Q: What is the target, and where does the binder sit?

A: It is a muconolactone isomerase domain-containing protein from Hymenobacter. The binder, a 91-residue minibinder, covers a helical stretch, nearby loops and part of a strand. All structures and binding effects here are computed, not measured.

Q: Here is the target sequence: MTLRLPEYFDEGFMALIPAHRTFVNQLMEEGAVEVYAISADRSRGWITMNGASSEEVRAVVELLPLYRYFRQVEIDELFLFDSTASRFPRISLN

And the starting binder: GMQGYLNRTSAIYDSAVRQVFAVLRRPGISKAEAKRQARAIMARAKRALRRLKREVLNDPGLTPREIRKIVQFIDNSIDAFGWIDWPLDNS

How do they meet?

A: Binder helix 1 lies against the target around E11 and M14. Binder helix 3 follows the target helix from E29 toward M14 and reaches F9 and R42.

Q: Does the first round, Y13K+S77E, give a stronger binder, a weaker one or no change?

A: A far weaker one, by prediction. Binder Y13 starts out against target M14, A15 and P18, hydrogen bonding to the M14 backbone, while binder S77 touches P18. The variant cannot be placed reliably. Charges may be poorly tolerated on this nonpolar patch.

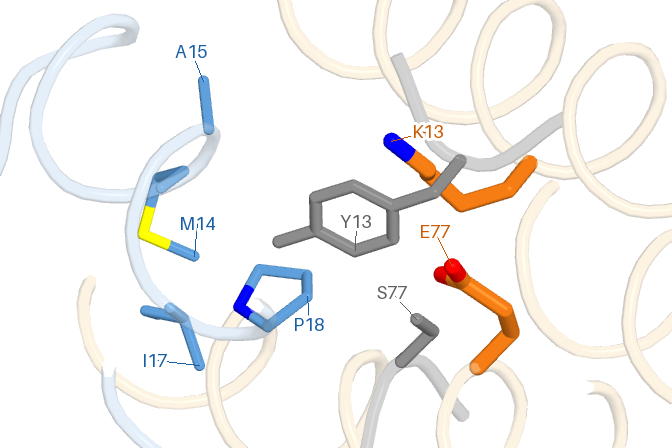
Y13K+S77E near target M14, A15 and P18, with old side chains gray, new ones orange and target residues blue. Only one of the repeated predictions is pictured each time, with dashes for its possible hydrogen bonds; some don't hold up in repeat predictions, and the text doesn't count them.

Q: Suppose R18E+F21R goes in. What happens to binding?

A: Predicted binding decreases. Binder F21 rests on target D10, E11 and M14, whereas arginine keeps only E11, forming a salt bridge. Binder E18 brings a like charge near E11, and binder R25 and K69 lose their salt bridges.

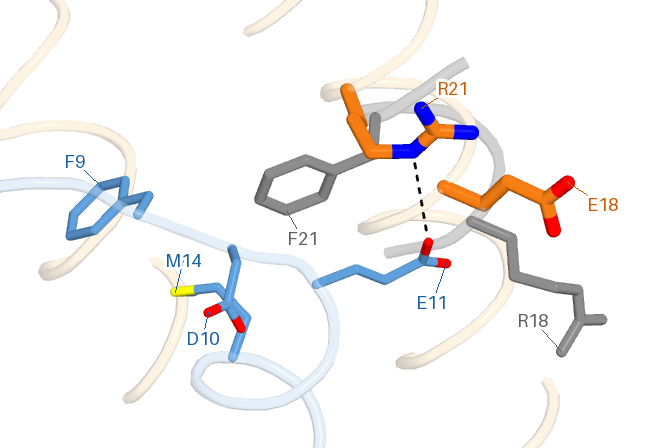
R18E+F21R beside target D10, E11 and M14.

Q: What happens to affinity with K69L+F73I?

A: Computed affinity holds about steady. Binder position 69 loses its salt bridge to target E29, position 73 shifts from target P18 to T22, and binder V17 gains target E11. That salt bridge appears dispensable here.

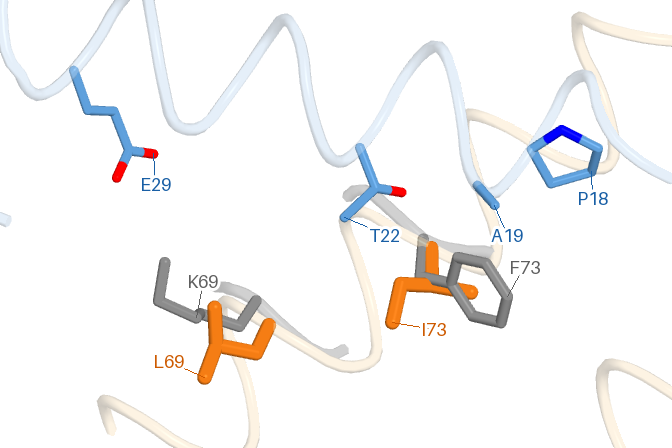
K69L+F73I with target P18, T22 and E29.

Q: Is R65Y+W86F stronger, weaker or unchanged?

A: Stronger, in the prediction, and it becomes the best design so far. Binder position 65 has no lasting target contact before or after, and F86 lacks the contacts W86 makes with target D41 and R42. The contacts do not explain the gain.

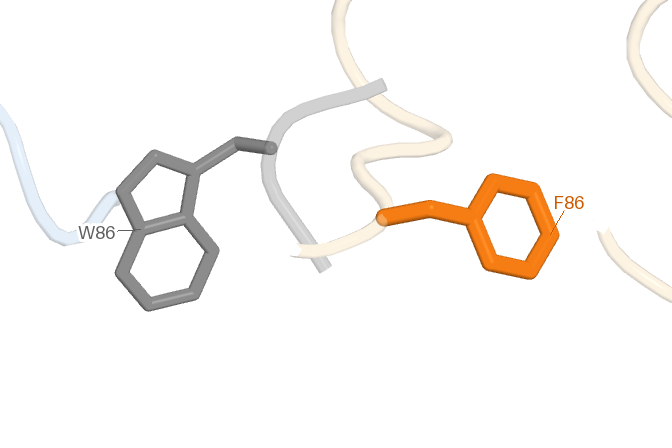
W86F, with the old binder laid onto the new pose.

Q: On that new background, what does Q72F+F73Y do to binding?

A: Binding is expected to decrease. Both positions keep their packing, but phenylalanine cannot make the hydrogen bond that binder Q72 now offers target E29. Binder N76 also loses its hydrogen bonds to target T22 and N25, and binder S77 leaves target P18. Disturbing this polar network may be the cost.

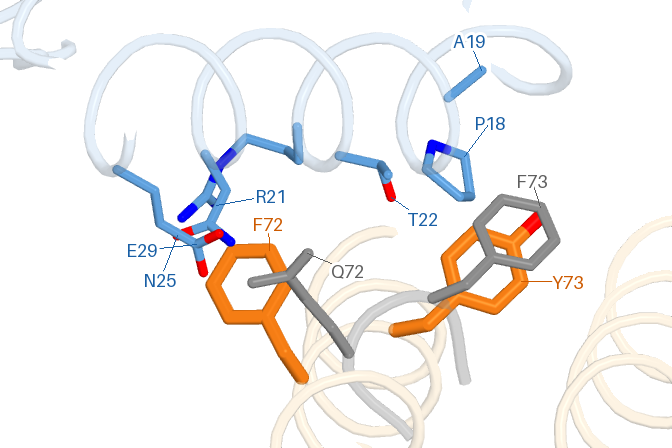
Q72F+F73Y near target P18, T22, N25 and E29.

Q: How does affinity respond to F21R+I84G?

A: Modelled affinity falls. Binder R21 gains a hydrogen bond to the target F9 backbone but leaves M14, which G84 only grazes where isoleucine sits against it. Binder W83 loses target L5 and M14, and binder R25 loses its salt bridge. Thinner nonpolar cover around M14 is a plausible cause.

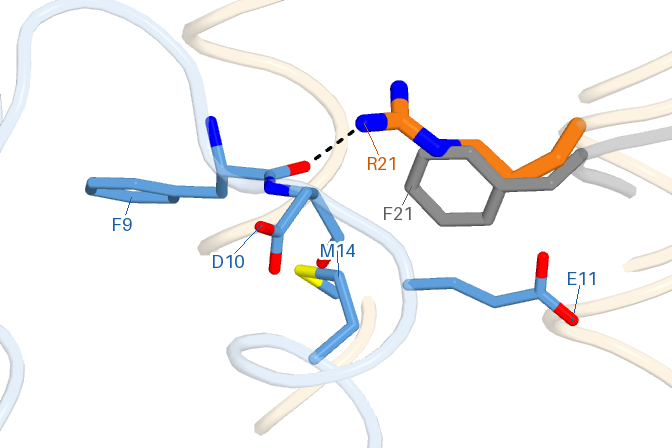
F21R beside target F9, D10, E11 and M14.

Q: Where does R18L+G82S belong: stronger, weaker or no change?

A: Essentially no change is predicted. Binder position 18 still only brushes target E11. Position 82 keeps its hydrogen bond to target R42, which uses the binder backbone and so need not depend on glycine.

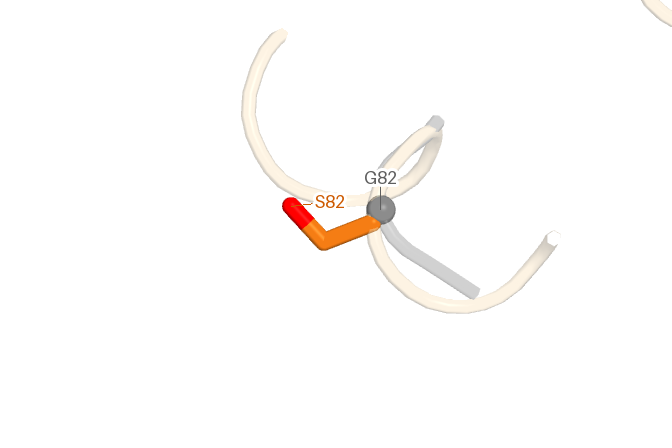
The binder substitution G82S.

Q: If P27L+F73Y is introduced, what happens to binding?

A: Predicted binding stays about put. Binder loop position 27 makes no stable target contact either way, and Y73 keeps target P18 while adding T22. This suggests that Q72F is the more disruptive half of Q72F+F73Y, though it never appears alone.

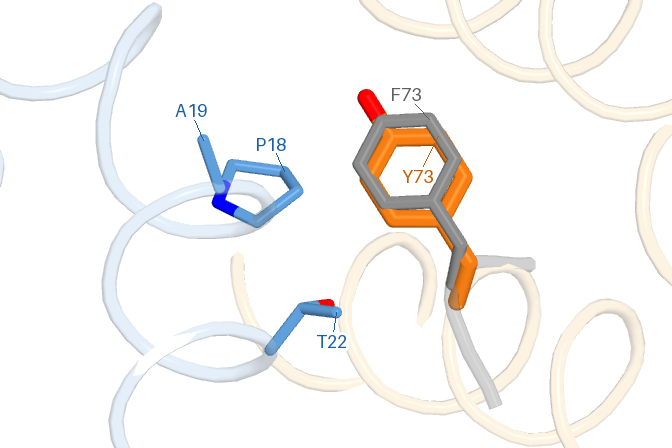
F73Y with target P18, A19 and T22.

Q: What becomes of affinity with N76E+D85Q?

A: It falls in the prediction. Binder E76 gains a salt bridge to target R21 and still bonds to N25, but loses T22. Binder Q85 newly reaches target F9 and the E7 backbone. However, binder K69 loses target Q26, and binder Q72 loses N25 and E29. The additions apparently fail to repay these losses.

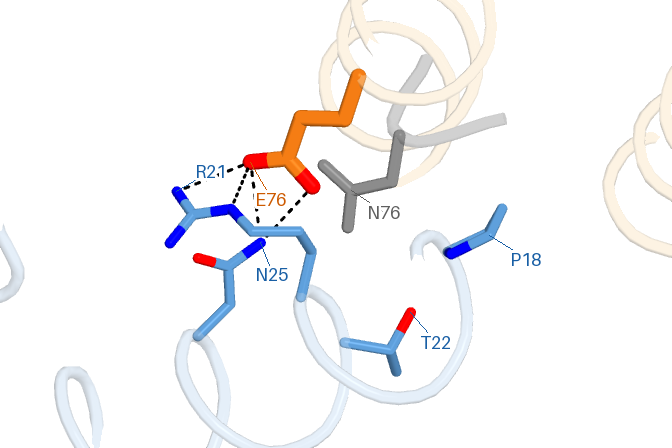
N76E among target R21, T22 and N25.

Q: Stronger, weaker or the same for R18K+F21K?

A: Weaker, as modelled. Binder position 18 remains marginal, while K21 only skims target F9 and E11 in place of the ring's packing on D10, E11 and M14. Binder R25 again loses its salt bridge. A complementary charge seems a poor replacement for a broad ring.

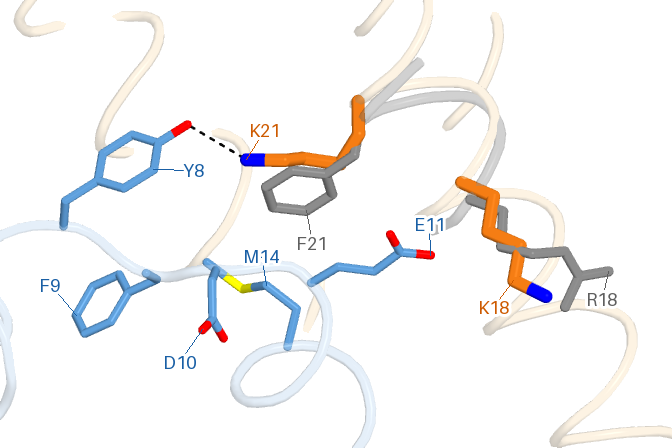
R18K+F21K near target F9, D10, E11 and M14.

Q: Say D14K goes in alone. What does binding do?

A: It is expected to stay much the same. Either side chain hardly reaches target A15, and a new contact between binder F73 and target T22 brings no evident benefit.

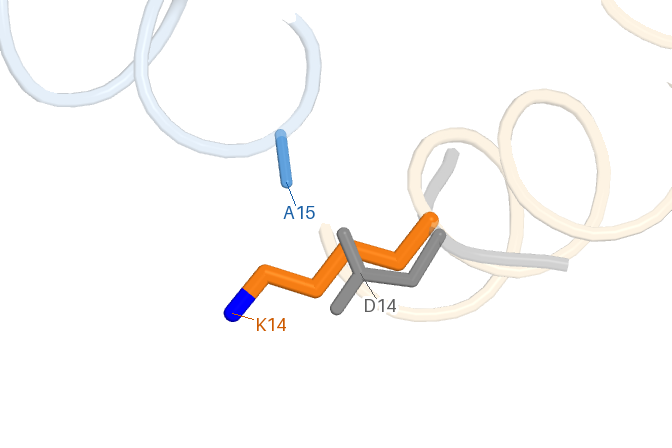
D14K beside target A15.

Q: What happens to affinity with G82K+W83Q?

A: Computed affinity falls. Binder W83 nestles among target L5, F9, F13, M14, I17, I38 and R42. Glutamine hydrogen bonds to R42 but gives up L5, F13 and I38, probably underfilling this largely hydrophobic pocket. Binder position 82 also loses its backbone bond to R42, and binder V17 loses M14, so the blame cannot be assigned to one substitution.

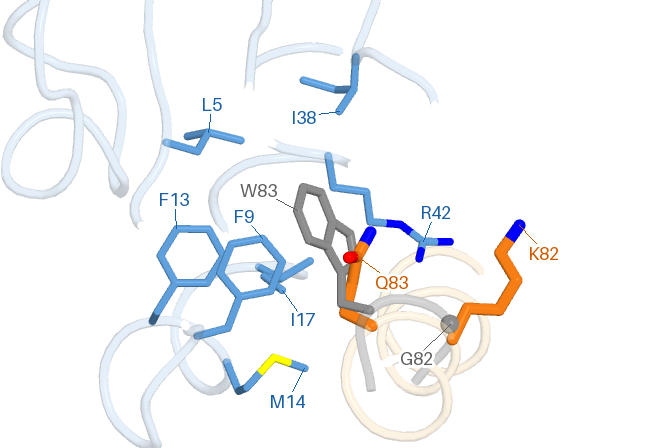
G82K+W83Q with target L5, F9, F13, M14, I17, I38 and R42.

Q: Would A22K count as stronger, weaker or unchanged?

A: About unchanged, by prediction. Neither alanine nor lysine at this binder position engages the target consistently.

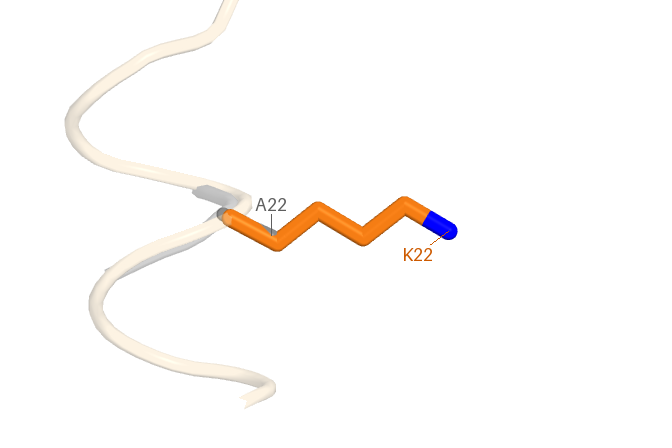
The binder substitution A22K.

Q: And binding after D14H?

A: Modelled binding stays roughly level. Histidine rests on target A15 and hydrogen bonds to its backbone, where aspartate scarcely touches it. An extra contact does not guarantee a gain.

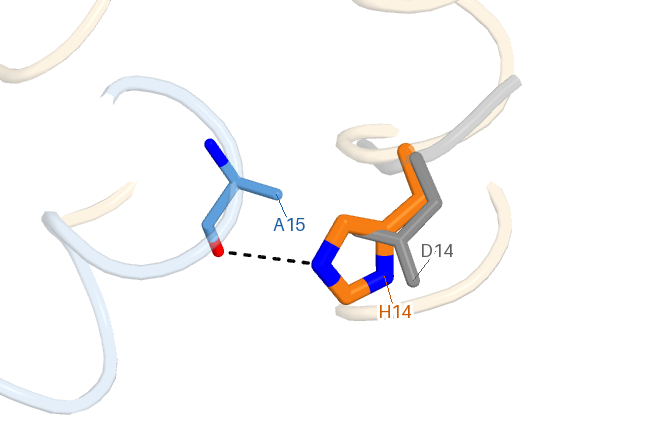
D14H next to target A15.

Q: What does D14R do to affinity?

A: Predicted affinity holds about steady. Arginine, like aspartate, merely grazes target A15. Binder position 14 seems indifferent to charge.

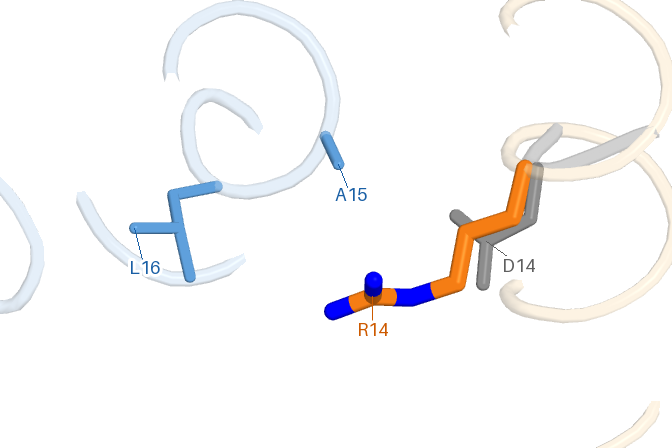
D14R near target A15 and L16.

Q: Which is Y13L+F21K: stronger, weaker or no change?

A: Far weaker, in the prediction. Both binder rings that lie on target M14 from helix 1 are removed, along with the hydroxyl of Y13. No reliable bound arrangement emerges, so the new contacts cannot be described.

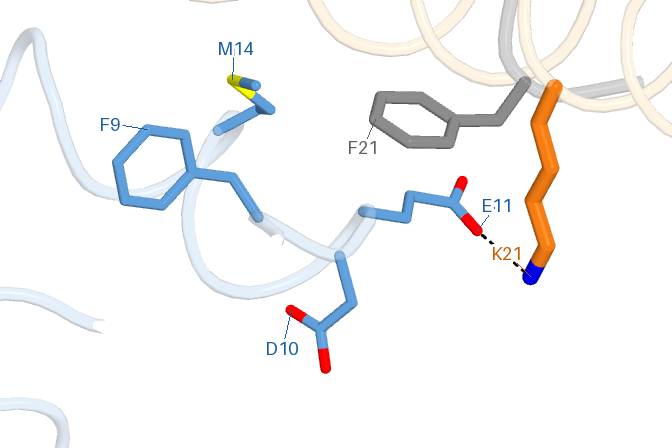
F21K with target F9, D10, E11 and M14.

Q: Suppose the round brings M2K+F21Y. What happens to binding?

A: Predicted binding increases, making this the best design so far. Binder Y21 keeps the ring's contacts with target D10, E11 and M14 and adds a hydrogen bond to the F9 backbone. Arginine can make that bond too, but without holding M14. Binder position 2 stays out of the interface, so tyrosine is the likelier contributor, although the pair is not separated.

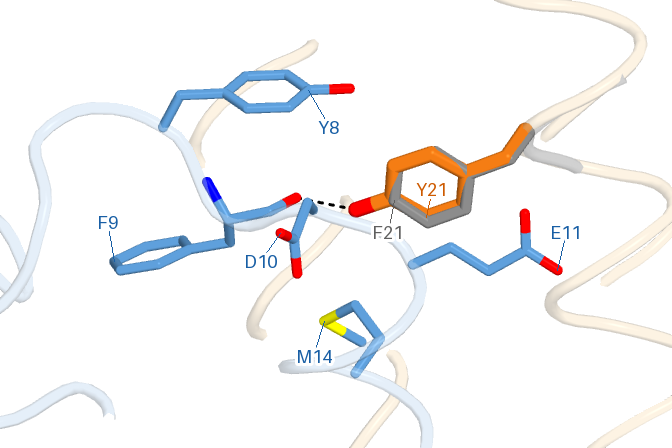
F21Y beside target F9, D10, E11 and M14.

Q: How does affinity move when P87M is added to that?

A: Computed affinity rises, and this is now the best design so far. Binder P87 touches target F9 in the starting design but has no persistent contact by this stage. Methionine lies against both Y8 and F9, and its long, flexible, nonpolar side chain probably suits those aromatic rings.

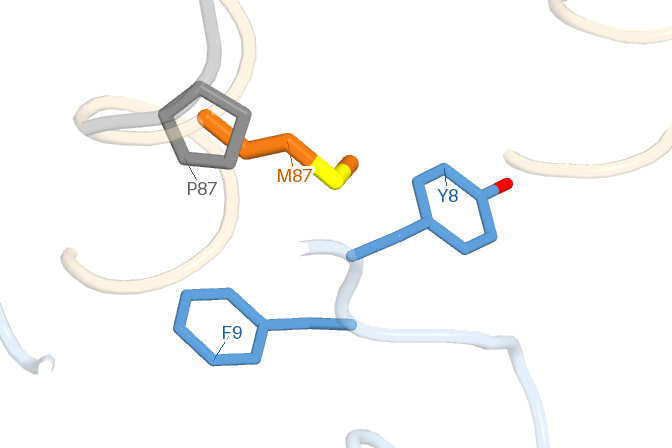
P87M with target Y8 and F9.

Q: Is V17Y stronger, weaker or unchanged?

A: Far weaker, as predicted. Binder V17 touches target M14, while tyrosine also reaches E11 and A15, and binder L24, I84 and L88 gain target F9. Yet binder Y21 loses D10 and its bond to the F9 backbone, and binder R25 loses its bridge to E11. The bulkier residue likely pushes its neighbors out of position.

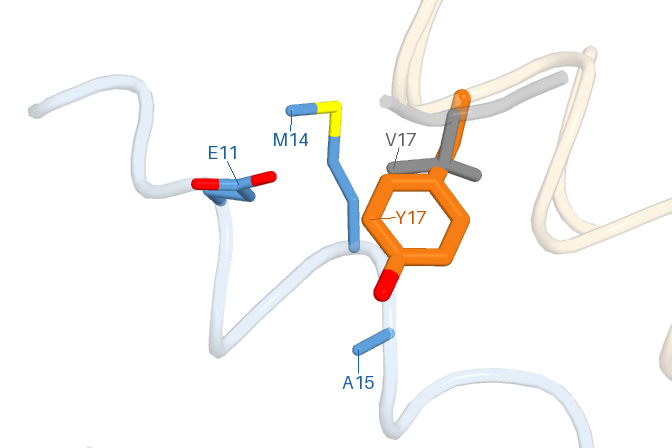
V17Y near target E11, M14 and A15.

Q: Which design comes out best overall?

A: The one carrying M2K+F21Y+R65Y+W86F+P87M. It is predicted to bind far better than the start, with a confidently modelled interface in which binder F86 does touch target D41 and R42.

Its sequence is: GKQGYLNRTSAIYDSAVRQVYAVLRRPGISKAEAKRQARAIMARAKRALRRLKREVLNDPGLTPYEIRKIVQFIDNSIDAFGWIDFMLDNS

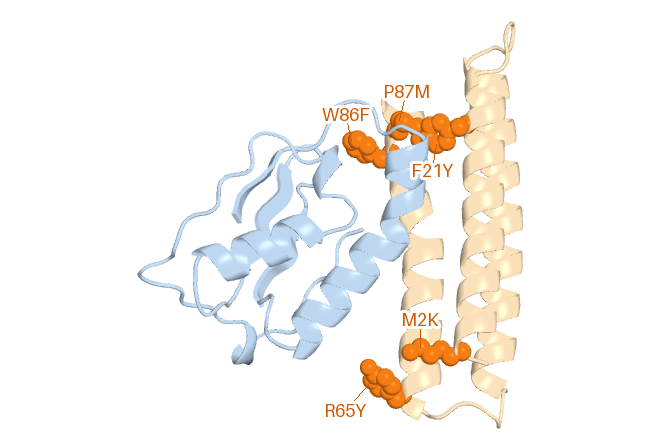
The final complex, with the target pale blue, the binder pale orange and side chains that differ from the start as orange spheres.

Q: So what does this target want from a binder?

A: The predictions favor nonpolar cover around target M14 and the adjoining pocket. On the binder, that means tyrosine at 13, compact valine at 17, an aromatic ring at 21, apparently best as tyrosine, tryptophan at 83 and isoleucine at 84. Methionine at 87 extends the cover to target Y8 and F9. They also favor keeping binder R25 paired with target E11, and binder Q72 and N76 hydrogen bonded along the target helix. Much of this rests on paired substitutions, so individual roles are inferred.

Binder positions 14, 18, 22, 69 and 73 look more tolerant. The predictions argue against charges replacing the rings at 13 and 21, shrinking 83 or 84, a bulky ring at 17, and new contacts that come at the expense of established ones.